# A nanobody against an Aurantimonadaceae acyl carrier protein

The target was an acyl carrier protein from Aurantimonadaceae: MLTSAVDAASAEARAVVGPKVRAAIADILGVAKFEVTDGASLTNDLGADSLDLVEIAIELEGQFDVVLDDETVERAASVKDFVDAVMTCLARRAS

The starting nanobody, numbered sequentially along its chain, was: QVQLVETGGGLVQAGGSLRLSCAASGNISSLSNMGWFRQAPGKQRELVAAILYNGKTNYADSVKGRFTISRDNTKGSVYLQMNSLKPEDTAVYYCAADLAPSEYTDEVYWGRGTQVTVSS

Modelled complex:
Amino acid sequence: MLTSAVDAASAEARAVVGPKVRAAIADILGVAKFEVTDGASLTNDLGADSLDLVEIAIELEGQFDVVLDDETVERAASVKDFVDAVMTCLARRAS
Amino acid sequence: QVQLVETGGGLVQAGGSLRLSCAASGNISSLSNMGWFRQAPGKQRELVAAILYNGKTNYADSVKGRFTISRDNTKGSVYLQMNSLKPEDTAVYYCAADLAPSEYTDEVYWGRGTQVTVSS
Repeated sequence: MLTSAVDAASAEARAVVGPKVRAAIADILGVAKFEVTDGASLTNDLGADSLDLVEIAIELEGQFDVVLDDETVERAASVKDFVDAVMTCLARRAS
Repeated sequence: QVQLVETGGGLVQAGGSLRLSCAASGNISSLSNMGWFRQAPGKQRELVAAILYNGKTNYADSVKGRFTISRDNTKGSVYLQMNSLKPEDTAVYYCAADLAPSEYTDEVYWGRGTQVTVSS
């Protein structure tokens, strides 16, 4: 079915983006990948400060060739927020 | 392929201590991160403690000052010393490892778990 194929393609894209985002976050913050779950708070659970969030954004922009706006970066509370932000940028670029 | 086996669980009275051990099989390297998670019935699995390949440790707030994670890189083993145990520490404890670093995977290896029961 067409809807199922689109859902599979979107899930496949997230399956590639998610691990890359989590790996970048783990590396920049100096934590294990198993600590970097989608629901983890960047500041409270993983110890990120505002400079870390900027560094994460810069790394992701380079890896995915996207632009993450300043408001998105400043308001990112969780790992999922960064994954969603990258996915959104990739979706806009494709359309 | 990495397999993890936890030992050291059991029944202990509140205020007591237990030491959990996790033995890794396969070619786990000193470059891996290792840790412990726990899951009580009906609750989500939560991080208890992590020890990174560089020796950095991280603890859940609820266990800080009571639990100590350590590792023996020559054996690929990780340990959790659990002191001042409380009934709320009752859970199945899982050993975890990730093979660092990888840009393309959140591959994490999990043990089968060992039960810890703290009676009041």

All structures and binding effects described here were computed, not measured.

## CDR1 and CDR3 near target K33 and F34

The first trial, G35S in the nanobody's CDR1, reduced predicted binding. The glycine had only grazed target F34, and with serine the complex could not be modelled reliably. There may have been little room for a side chain beside that ring.

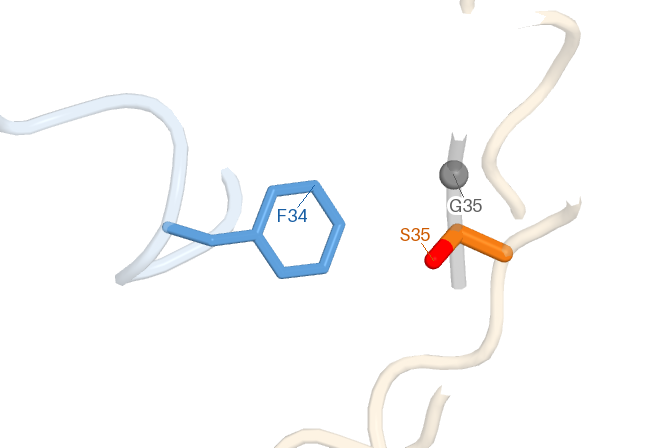
G35S beside target F34, with the old residue in gray, the new one in orange and the target in blue. Only one of the repeated predictions is pictured each time, with dashes for its possible hydrogen bonds; only those that persist from model to model count as bonds in the text.

T105L in CDR3 left predicted binding unchanged and was not kept. A backbone hydrogen bond to target K33 gave way to leucine packing against target P19, apparently an even exchange.

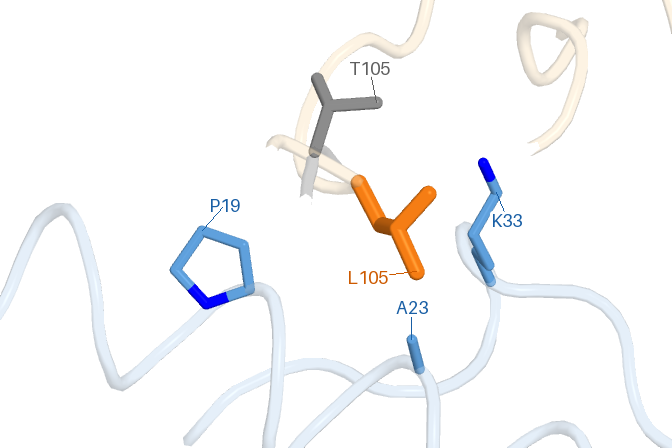
T105L with target P19, A23 and K33.

Pairing G35H in CDR1 with S102N in CDR3 put the variant behind in the prediction. The original residues had brushed target F34 and K33, respectively, and the variant found no dependable placement. Crowding at binder position 35 would fit the serine result, although S102N may have contributed.

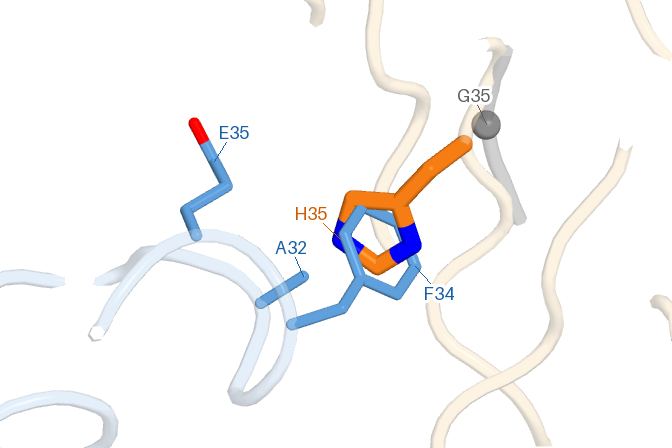
G35H laid onto the earlier pose, near target A32, F34 and E35.

## CDR2 and its neighbours along target G30 to E35

N58R in CDR2 improved predicted binding and entered the working design. Asparagine had hydrogen-bonded to target E35. Arginine formed a salt bridge with that glutamate, packed against it and target V31, and reached the backbone of target D45 with a hydrogen bond. Its length and positive charge probably both suited this acidic patch.

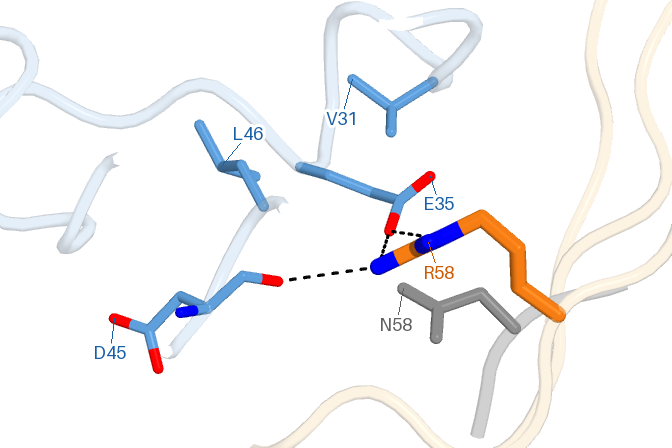
N58R among target V31, E35, D45 and L46.

The next trial combined A50R in CDR2 with A96F in CDR3 and fell far behind in silico. Both alanines had rested against target F34, and no credible binding mode remained. Two bulky replacements plausibly filled the space the ring needed, but their effects could not be separated.

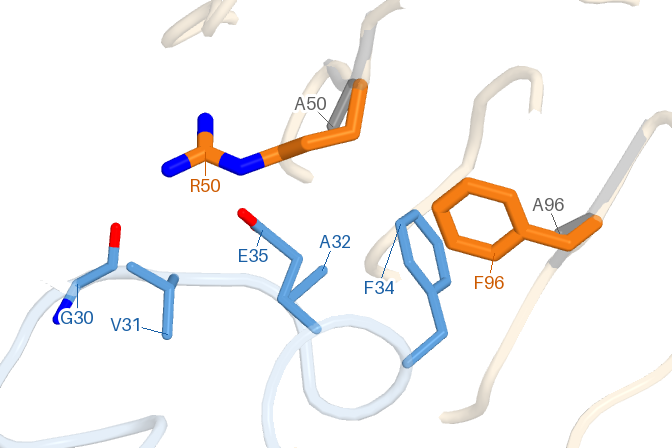
A50R and A96F laid onto the earlier pose, around target V31, A32, F34 and E35.

With G35A in CDR1 and L52Y in CDR2, the nanobody was predicted to bind much more weakly. Binder L52 had lain against target V31 and A32, with G35 at the edge of target F34. The variant's placement was uncertain; the added methyl, the large tyrosine ring or both could have spoiled a close fit.

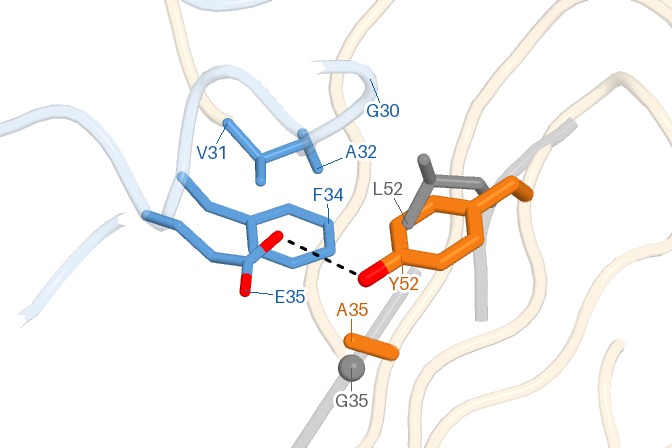
L52Y and G35A with target G30, V31, A32, F34 and E35.

K56I in CDR2, together with A97P in CDR3, sharply reduced predicted binding. The lysine had hydrogen-bonded to the backbone of target G30, while the alanine skimmed target F34. No reliable complex emerged. Isoleucine's side chain cannot make that bond, and proline may have distorted the base of CDR3.

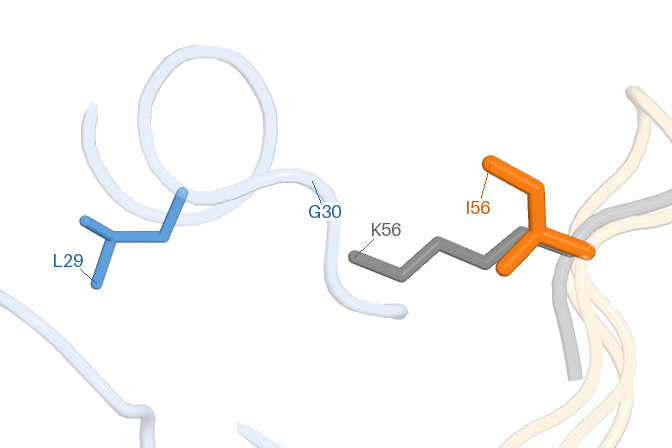
K56I laid onto the earlier pose, beside target L29 and G30.

A50T in CDR2 and L99E in CDR3 came out level in the prediction, so neither was retained. Threonine kept the packing on target F34 and added E35, while binder position 99 held its bond to target K33 through the backbone, which needs no particular side chain. Elsewhere, binder N33 gained contact with target F34 and binder K56 lost its bond to target G30, perhaps cancelling the gains.

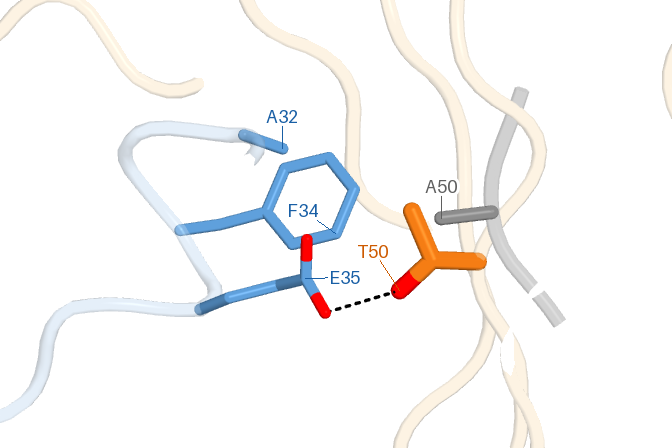
A50T next to target A32, F34 and E35.

On its own, L52G in CDR2 underperformed badly in silico. Glycine removed the side chain that had covered target V31 and A32, and the nanobody no longer settled convincingly on the target. This suggested that the hydrophobic contact was an anchor.

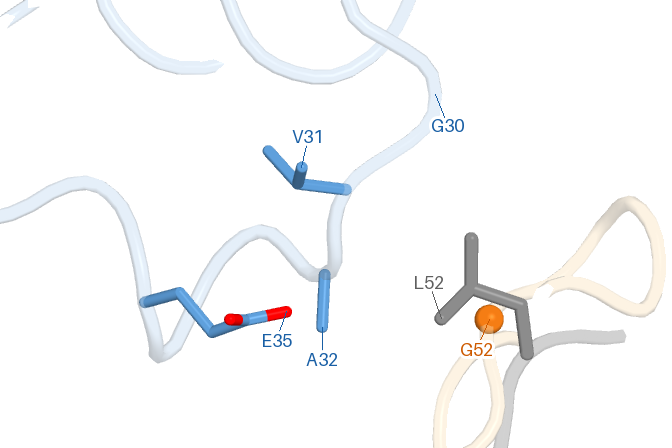
L52G opposite target G30, V31, A32 and E35.

## The CDR3 rim and the acidic patch at target E35

Predicted binding was reduced by E103R in CDR3. Neither residue made a persistent target contact, so local contacts did not explain the result. Binder K56 lost its hydrogen bond to target G30, possibly an indirect effect of the charge reversal.

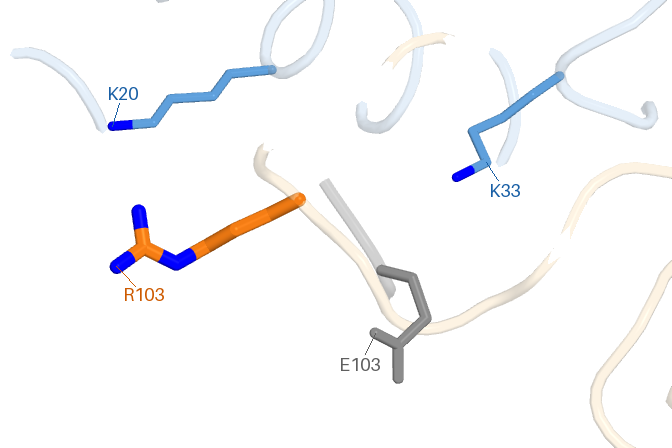
E103R with target K20 and K33.

R58P in CDR2 came out far behind the working design in the prediction. It removed the arginine that had engaged target V31, E35 and D45, leaving no trustworthy pose. Proline offers neither charge nor reach, and it may also have strained the backbone.

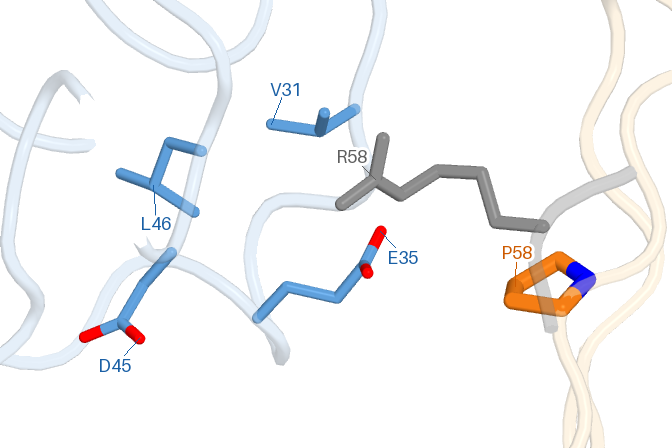
R58P facing target V31, E35, D45 and L46.

## The loops around target A32 and K33

D98N in CDR3 made no appreciable difference to predicted binding, and aspartate stayed. Asparagine preserved both the packing on target K33 and F34 and the hydrogen bonds to their backbone, while binder S102 gained a backbone bond to K33. Shape and hydrogen bonding seemed to matter more here than charge.

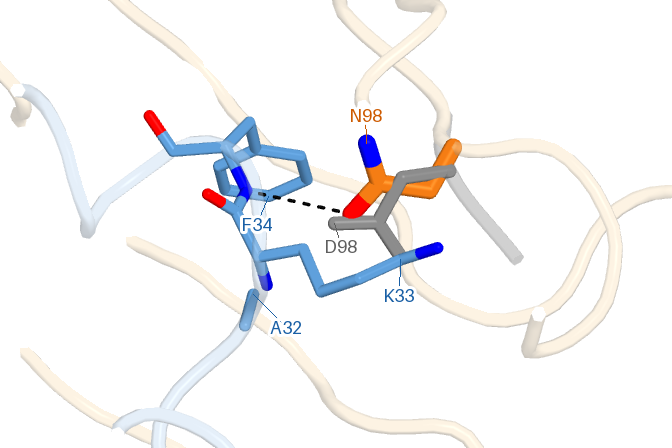
D98N against target A32, K33 and F34.

The CDR1 replacement N33G was predicted to bind more tightly and joined N58R in the working design. Asparagine had packed against target A32, whereas glycine made only glancing contact with A32 and F34. Binder K56, however, gained a hydrogen bond to the backbone of target L29. Removing a side chain may have let neighbouring CDR2 seat more closely.

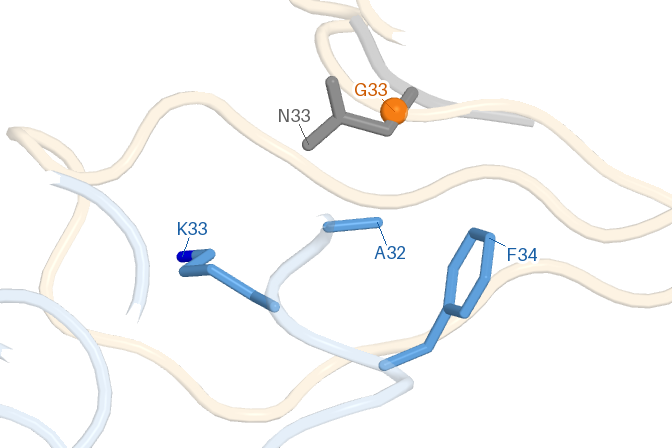
N33G near target A32, K33 and F34.

P101H in CDR3 tied with the working design in silico and was set aside. Proline had packed on target A23 and D27, but histidine found no lasting partner. Also lost were the bonds from binder K56 to target L29 and binder A100 to target K33, along with binder Y104's packing on target A23. The contacts did not explain why this cost so little.

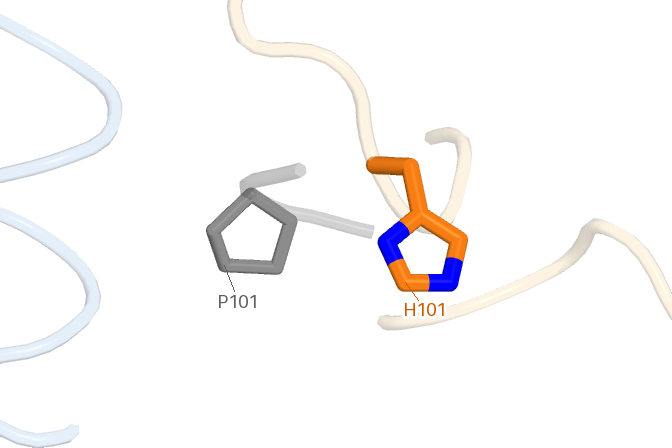
P101H, with the old binder laid onto the new pose.

## Target G30 to F34 and the helix at P19 to A23

L52R in CDR2 greatly reduced predicted binding. Leucine had by now been covering target G30, V31 and A32, and the arginine variant could not be placed with confidence. These small, uncharged residues probably offered little to compensate for burying a long, charged side chain.

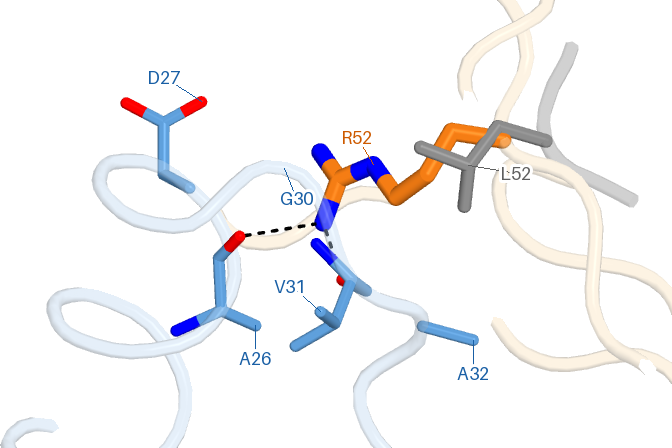
L52R with target A26, D27, G30, V31 and A32.

A double replacement in CDR3, D98Y and D106T, was predicted to bind far more weakly. Binder D98 had held the backbone of target K33 and F34, while binder D106 packed on target P19 and formed a salt bridge with target R22. The variant had no well-defined pose. Tyrosine may have been too large, and threonine could not supply the charge, so either might have been responsible.

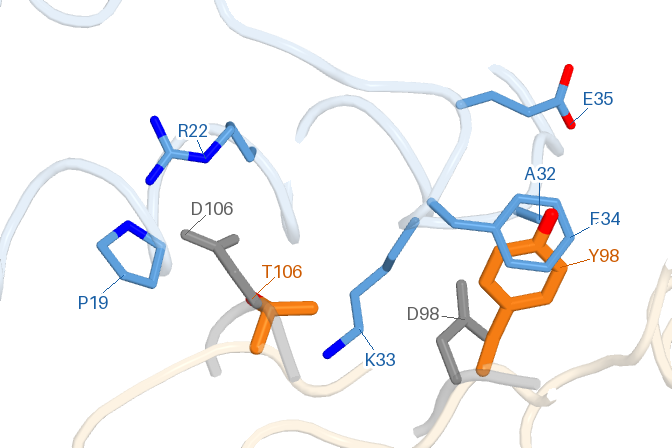
D98Y and D106T laid onto the earlier pose, near target P19, R22, K33 and F34.

L52I in CDR2 and Y104P in CDR3 together outperformed the working design in silico, and both were kept. Isoleucine preserved the packing on target G30, V31 and A32. Proline retained tyrosine's contact with target K20 but not with A23. A snugger aliphatic fit or a stiffer CDR3 could have helped, though neither replacement was tested alone.

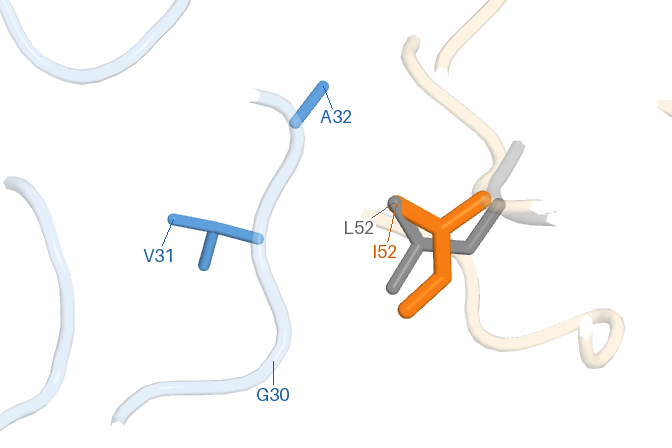
L52I against target G30, V31 and A32.

Combining I52H in CDR2 with D98F in CDR3 left the variant far behind in the prediction. Histidine put a polar ring where isoleucine had covered target G30 to A32, and phenylalanine lacked the groups that had bonded to the backbone of target K33 and F34. With no reliable complex to inspect, either remained a plausible cause.

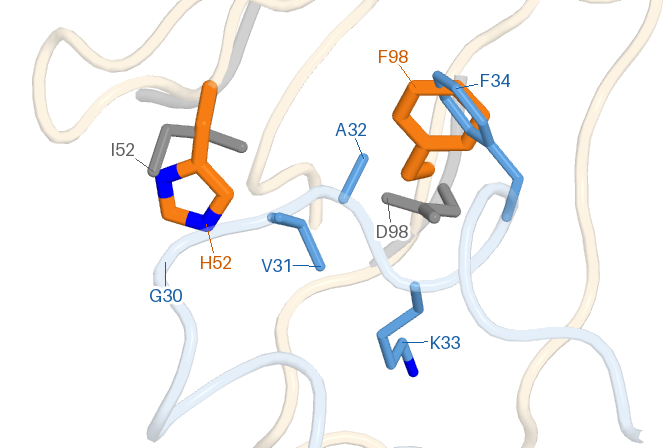
I52H and D98F laid onto the earlier pose, along target G30 to F34.

## The interface as a whole

The best design carried N33G, L52I, N58R and Y104P. It came out far ahead of the start in the prediction, with moderate confidence in its modelled interface.

Its sequence was: QVQLVETGGGLVQAGGSLRLSCAASGNISSLSGMGWFRQAPGKQRELVAAIIYNGKTRYADSVKGRFTISRDNTKGSVYLQMNSLKPEDTAVYYCAADLAPSEPTDEVYWGRGTQVTVSS

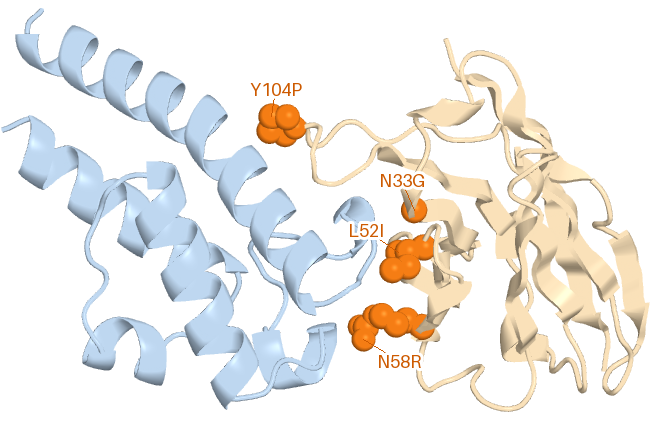
The whole final complex, with the target in pale blue, the binder in pale orange and the side chains that differ from the start as orange spheres.

The predictions favored a binder that left room for target F34 among binder F37, A50, D98 and V108. In CDR2, they favored a branched aliphatic residue at 52 over target G30 to A32, and arginine at 58 for target E35 and the D45 backbone. Binder K56 supplied hydrogen bonds to the backbone of target L29 and G30. In CDR1, glycine was preferred at both 33 and 35.

In CDR3, position 98 suited a compact hydrogen-bonding residue, either aspartate or asparagine. The loop's backbone held target K33, and binder D106 paired with target R22, although that salt bridge was never tested alone.

The predictions argued against serine at binder position 35, glycine or arginine at 52, proline at 58 and arginine at 103. Bulky residues at 50 and 96, aromatic rings at 52 and 98, isoleucine at 56 and proline at 97 also looked unfavorable, but that evidence came only from paired replacements.